# Side-chain changes in a minibinder against a PIN-family toxin

An arginine projects from a helix on the surface of the target, a putative PIN-family toxin component of a bacterial toxin-antitoxin system. Its side chain offers both a positive charge and a nonpolar stem, and it lies among aromatic and aliphatic residues. A helical minibinder of 63 residues was placed against this surface.

Target sequence: MAKIVIDANVLISAAYGGVPLDAVSRAFSTGEVFLSPSVIEEIDATIRRLSSKIGEEKTGYLLTLWKRFQSHCTILLPREKAAICRDPKDDAYLHLCIAARADFLVTGDKDLLAVHPGSVAVLPVGLKIVTPRRFLELPRNR

Starting binder sequence: MSKEELLSKYWKAFRLYVLFAIGKLPEEIQEKILKMTREQLVEFLGEEKFEKLVERFKKIVER

Computed backbone of the complex, before any changes:
Amino acid sequence: MAKIVIDANVLISAAYGGVPLDAVSRAFSTGEVFLSPSVIEEIDATIRRLSSKIGEEKTGYLLTLWKRFQSHCTILLPREKAAICRDPKDDAYLHLCIAARADFLVTGDKDLLAVHPGSVAVLPVGLKIVTPRRFLELPRNR
Amino acid sequence: MSKEELLSKYWKAFRLYVLFAIGKLPEEIQEKILKMTREQLVEFLGEEKFEKLVERFKKIVER
Repeated sequence: MAKIVIDANVLISAAYGGVPLDAVSRAFSTGEVFLSPSVIEEIDATIRRLSSKIGEEKTGYLLTLWKRFQSHCTILLPREKAAICRDPKDDAYLHLCIAARADFLVTGDKDLLAVHPGSVAVLPVGLKIVTPRRFLELPRNR
Repeated sequence: MSKEELLSKYWKAFRLYVLFAIGKLPEEIQEKILKMTREQLVEFLGEEKFEKLVERFKKIVER
């Protein structure tokens, strides 16, 4: 089974359906999805920052849905702390990928997508950093 | 893969998919959906909607 990490904006977008929902659904059906305390904090903060834009009711719904999501994930504590990206928040996802020996990081973030795993020695050898659409284009049986 | 085989293999993931797909629900109903049996979920959604969601989910996981 594939080992998968999913970024905050993909998870939030999945609540609105479409390609992000399809990607998240495939990830949980065919693979194992990982979280870390740092990634959990980042996703929680990202959702809470939406409150001023989308209102308390929608924010509450997203937080509740996020709680259900967490109960389906495997939680790891990364030991790697190397700076890889310009933004330390992006490094939390990469540190989790190292801890999980992840096969996929599913993200729309341009900075993460620009990382070339083969050029970063600490990253898993086979790691693919892909958009939700690209993830869905890949064959289920790998 | 048959519907029976699909749901046997992916039942927990299917219930999470259903939760996302049917939209905003009260917290207590969300919790209940994740604990329903197949028969309970069919009763909750109705046969037609249940079958449509199974077919949609099948395309997602078998693609």

All complexes were modelled, and the binding outcomes drawn from them are predictions rather than measurements. Each design made one change to the working design, the best binder up to that point, and was compared with it.

## 1. Y17->S

Binder Y17, in the first helix, rested against target L21. Its replacement by serine brought a large decrease in predicted binding, and the complex could not be modelled reliably. Serine was presumably too short and polar to cover the leucine.

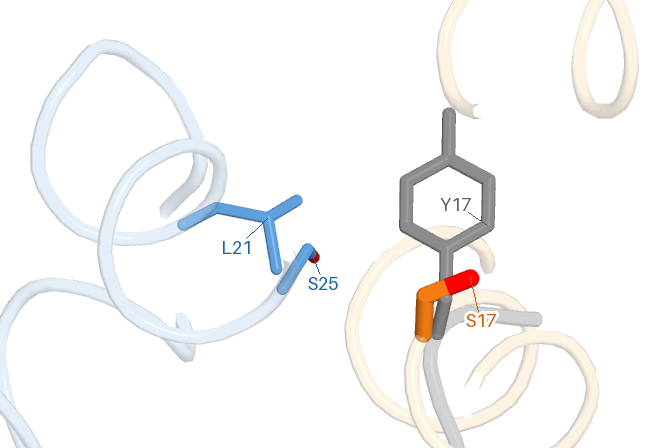
Y17->S near target L21 and S25, with the old side chain gray, the new one orange and target residues blue. Throughout, dashed lines are the polar contacts of just the one model drawn; the description keeps to bonds found in a majority of the models.

## 2. L16->F

The neighbouring binder residue, L16, lay against target F28 and H72. The L16->F variant was predicted to bind far less avidly than the working design. No dependable binding mode emerged, perhaps because a rigid ring fitted poorly between the target's own rings.

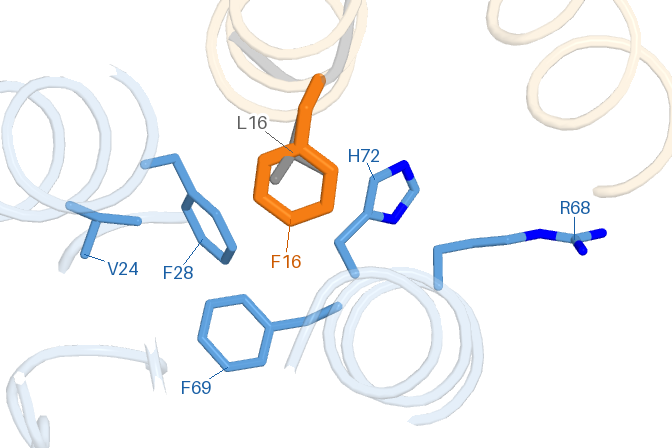
L16->F among target V24, F28, R68, F69 and H72.

## 3. E31->Y

Binder E31, in the second helix, formed a salt bridge with target R68. When it became tyrosine, predicted binding went down sharply, and the binder's placement was uncertain. Removing the arginine's acidic partner, with none to replace it, may have been responsible, as may the added bulk.

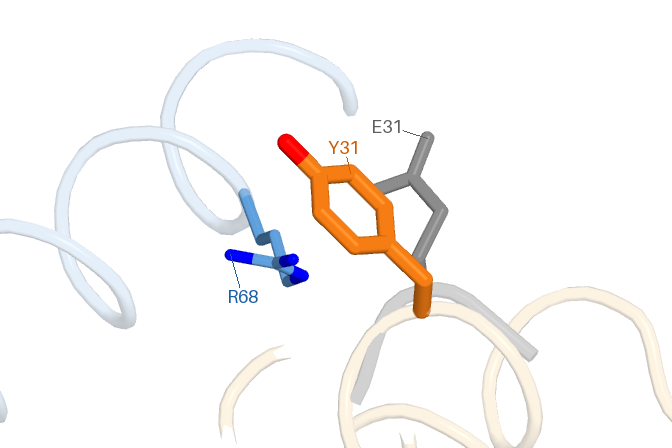
E31->Y beside target R68.

## 4. L34->E

One turn further along, binder L34 touched target R68 and H72. L34->E gave what was likely a better binder, and this became the working design. E34 took over the salt bridge to R68 from E31, while binder L16 gained contact with the arginine. Position 34 seemed the better place from which to meet that charge.

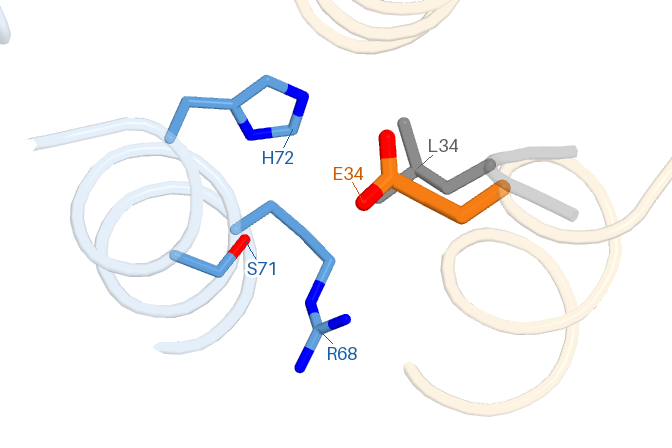
L34->E with target R68, S71 and H72.

## 5. I60->Y

Binder I60, in the fourth helix, nestled against target D22, S25 and R26. Tyrosine here caused a large decrease in computed binding and left no trustworthy model of the complex. The space along the target helix probably suited a compact side chain better than a long ring.

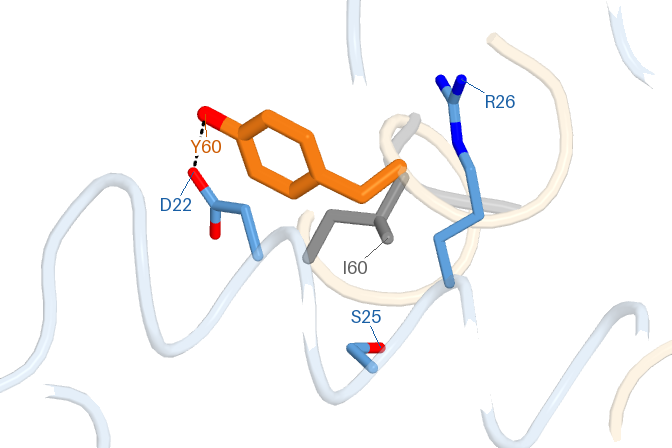
I60->Y against target D22, S25 and R26.

## 6. K12->S

Binder K12, in the first helix, leaned on target H72. The K12->S variant was expected to bind about as well as the working design and was not adopted. Both S12 and binder E34 formed hydrogen bonds to H72, which may have offset the lost lysine contact.

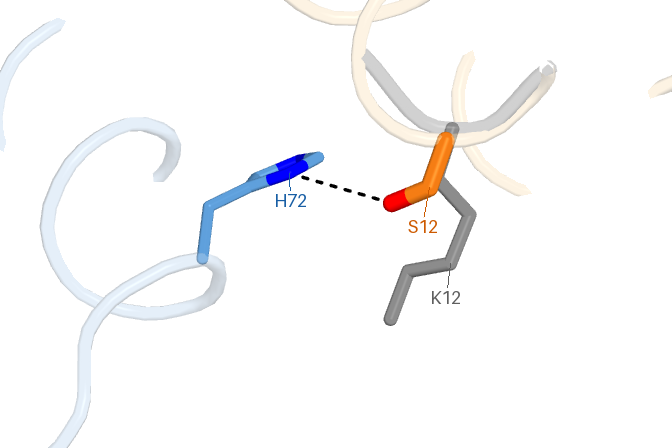
K12->S beside target H72.

## 7. E31->V

In the working design, binder E31 only grazed target R68. With valine in its place, predicted binding stayed about level, and glutamate was retained. V31 was similarly peripheral, while binder Q30 came into contact with R68. The charge at position 31 appeared dispensable once E34 supplied the salt bridge.

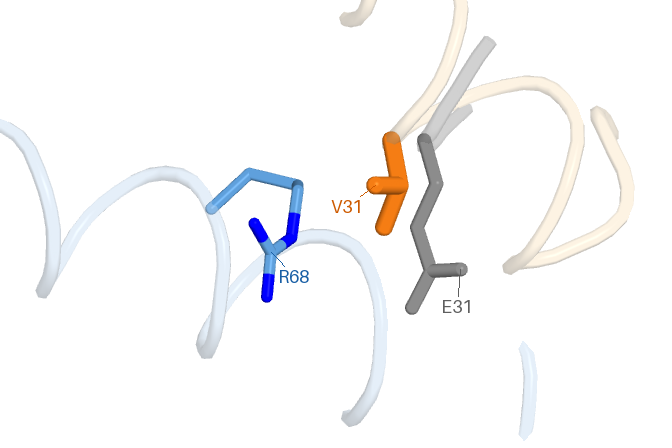
E31->V near target R68.

## 8. L25->F

Binder L25, in the loop after the first helix, made only glancing contact with target Y61. L25->F yielded a likely poorer binder than the working design. The larger ring engaged Y61 no more closely, and the contacts did not explain the decline.

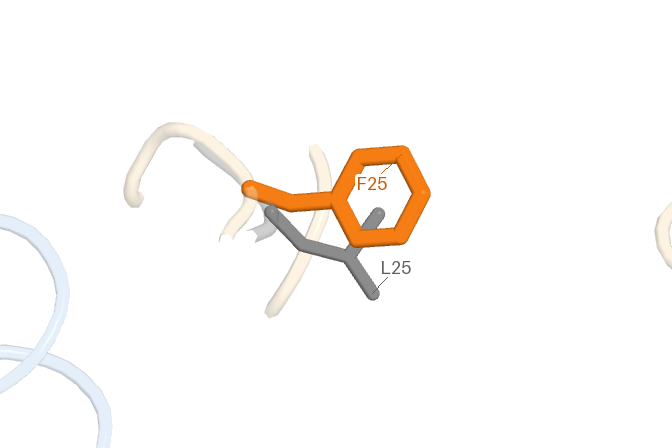
L25->F, with no target residue near enough to be drawn.

## 9. L16->Y

Binder L16 now touched target R68 as well as F28 and H72. Its change to tyrosine produced a large decrease in predicted binding, with no well-defined complex. Together with the earlier phenylalanine, this suggested that the site accommodated aromatic rings poorly.

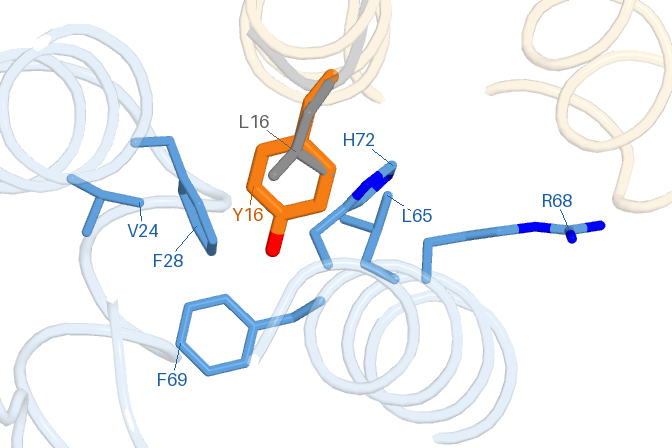
L16->Y among target V24, F28, L65, R68, F69 and H72.

## 10. F20->S

Binder F20, late in the first helix, occupied a hydrophobic pocket formed by target L11, A14, A15, L21, L65 and F69. The F20->S variant was predicted to bind far less avidly, and it could not be positioned with any certainty. Serine would have left most of this pocket empty.

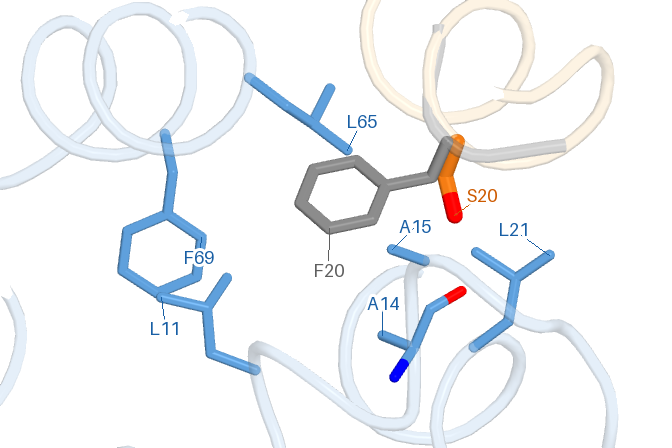
F20->S laid onto the earlier design's pose, with target L11, A14, A15, L21, L65 and F69.

## 11. L16->M

Methionine next replaced binder L16, between target F28, R68 and H72. Computed binding remained about the same, so leucine stayed. M16 kept F28 and H72 but exchanged R68 for F69. In the binder loop, the backbone of G23 gained a hydrogen bond to target Y61, and K24 formed a salt bridge with target E57. A flexible nonpolar chain could apparently adapt where rings had not.

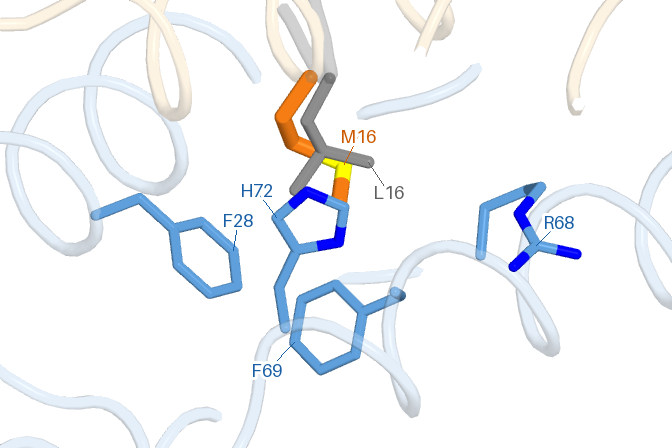
L16->M with target F28, R68, F69 and H72.

## 12. Q30->H

Binder Q30, in the second helix, lay against target T64. Q30->H made a likely poorer binder than the working design. H30 nevertheless kept T64 and reached target Y61, and the salt bridge between binder K24 and target E57 appeared again. These added contacts left the loss unexplained.

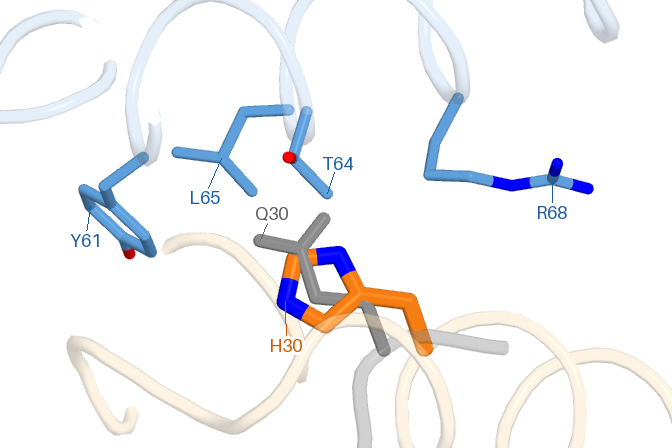
Q30->H near target Y61, T64, L65 and R68.

## 13. V61->I

Binder V61, in the fourth helix, made a backbone hydrogen bond to target R140. Lengthening it to isoleucine left predicted binding essentially unchanged, and valine was kept. I61 preserved the bond and also touched target S29, but this small addition seemed to count for little.

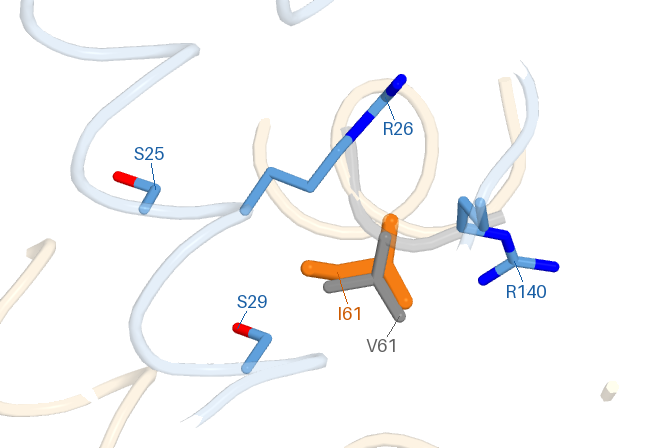
V61->I with target S25, R26, S29 and R140.

## 14. Y17->L

Binder Y17, which covered target L21, was changed to leucine. This variant was expected to bind far less avidly than the working design. L17 still touched L21, but the binder shifted and its Q30 lost contact with target T64. Since both serine and leucine fared badly, the size or shape of tyrosine probably helped to seat the binder.

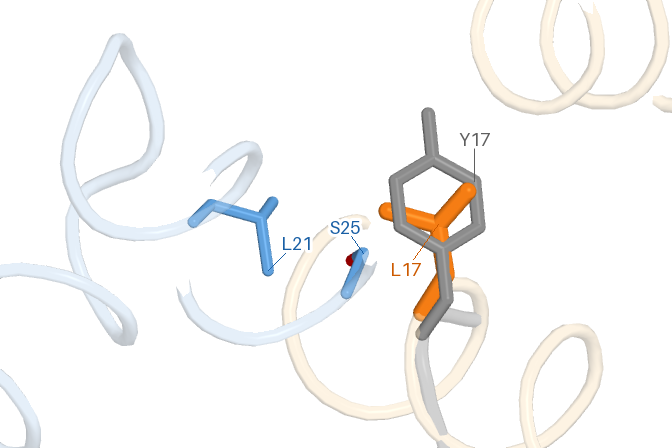
Y17->L near target L21 and S25.

## 15. F20->Q

Glutamine replaced binder F20 in the nonpolar pocket that included target A14, A15, L21 and L65. Predicted binding fell steeply, and no reliable arrangement of the two proteins was found. Although longer than serine, glutamine would have buried a polar amide among groups poorly able to hydrogen bond with it.

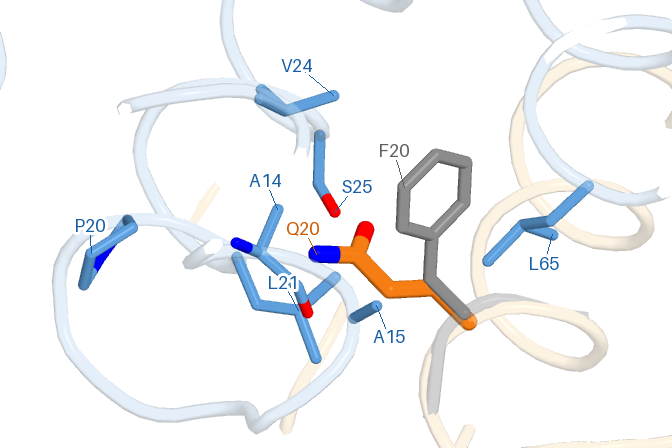
F20->Q laid onto the earlier design's pose, with target A14, A15, P20, L21, V24, S25 and L65.

## 16. F57->D

Binder F57, in the fourth helix, just brushed target S29. F57->D gave a likely much poorer binder whose placement remained unresolved. So slight a contact could hardly account for this, and the charged aspartate may instead have disturbed the binder's own hydrophobic packing.

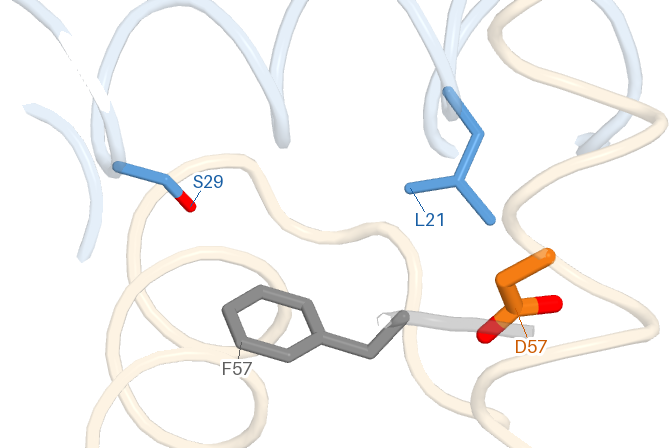
F57->D laid onto the earlier design's pose, with target L21 and S29.

## 17. A21->G

Binder A21, near the end of the first helix, was in marginal contact with target L21. Changing it to glycine brought a large decrease in computed binding. The marginal contact persisted, and binder G23 even gained a backbone hydrogen bond to target Y61. Glycine, which favors helices much less than alanine, may have loosened the segment carrying F20.

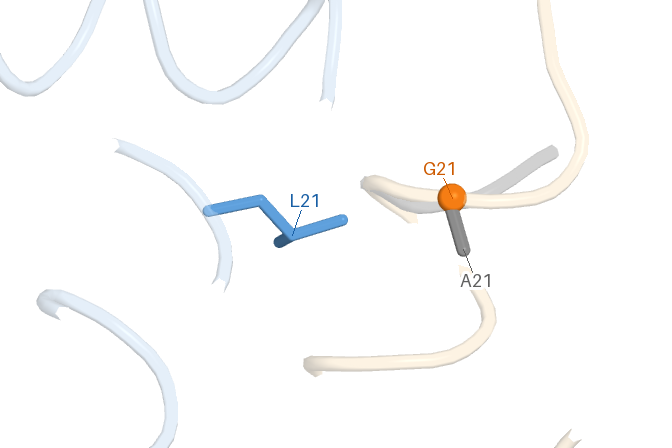
A21->G beside target L21.

## 18. K24->G

In the working design, binder loop residue K24 lay against target Y61, with its positive charge close to that of target K58. The K24->G variant was predicted to bind more avidly and became the working design. G24 formed a backbone hydrogen bond to Y61, and binder E34 gained a hydrogen bond to target H72. Removing the lysine probably relieved repulsion, and glycine may have let the loop settle closer.

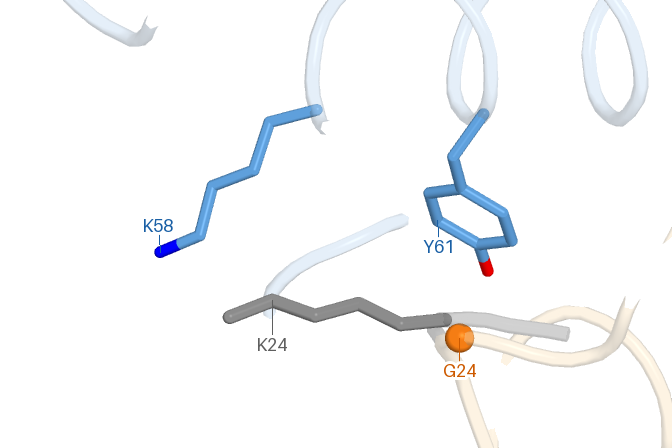
K24->G with target K58 and Y61.

## 19. L16->F

Phenylalanine was introduced at binder L16 again, now alongside E34 and G24, where leucine touched target F28, R68 and H72. Predicted binding went down, though less severely than with the earlier L16->F, and the change was not kept. F16 retained those contacts and added target F69, but binder F20 lost F69 and binder A13 lost target F28. The ring appeared to gain its contact at its neighbours' expense.

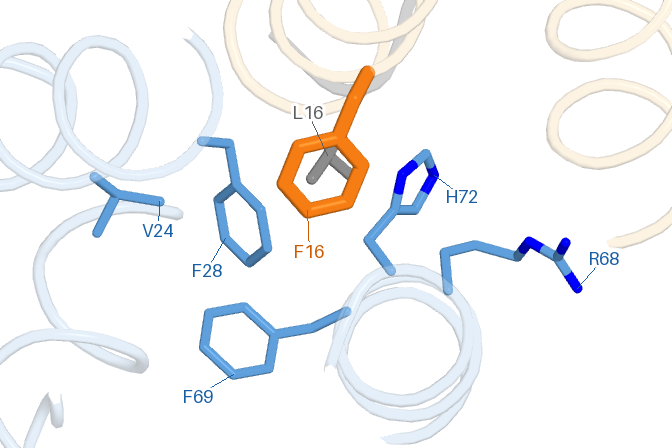
L16->F among target V24, F28, R68, F69 and H72.

## The resulting binder and the preferences of the target

The best design was design 18, which carried L34->E and K24->G. It was predicted to bind far better than the starting binder, and its interface was modelled with confidence.

Final binder sequence: MSKEELLSKYWKAFRLYVLFAIGGLPEEIQEKIEKMTREQLVEFLGEEKFEKLVERFKKIVER

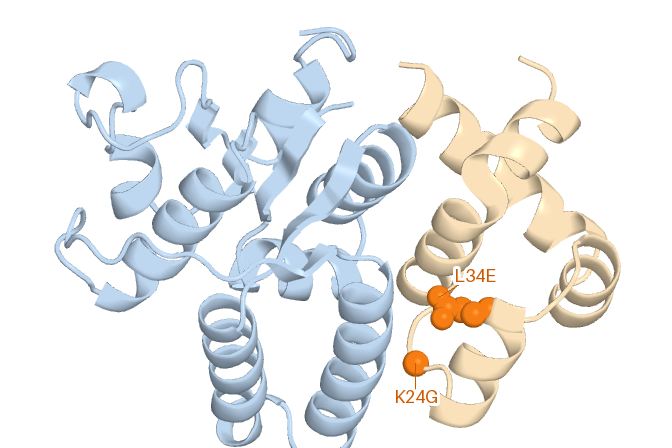
The whole final complex, with the target pale blue, the binder pale orange and side chains differing from the start shown as orange spheres.

The predictions favored a closely fitted hydrophobic centre on the binder's first helix. Position 20 called for a large nonpolar group, here phenylalanine, in the pocket around target L21, L65 and F69. Position 17 preferred tyrosine over both smaller residues tested against L21. Position 16, beside target F28 and H72, accepted leucine or methionine but disfavored aromatic rings. In the fourth helix, isoleucine at 60 suited target D22, S25 and R26 far better than tyrosine.

Around this centre, the models favored glutamate at binder position 34, pairing with target R68 and H72, and glycine at 24, meeting target Y61 without a positive charge near target K58. Glutamine at 30, hydrogen bonded to target T64, was preferred to histidine. Binder E27 and R56 also formed salt bridges with target K67 and D22, respectively, though neither was varied. Positions 12 and 61 tolerated the changes tried, as did 31 once E34 was present.

The predictions argued against polar residues in the central pocket, extra bulk at binder positions 16, 25 and 60, and leaving target R68 without an acidic partner. They also favored preserving binder A21 and F57, which scarcely met the target but may have supported the residues that did.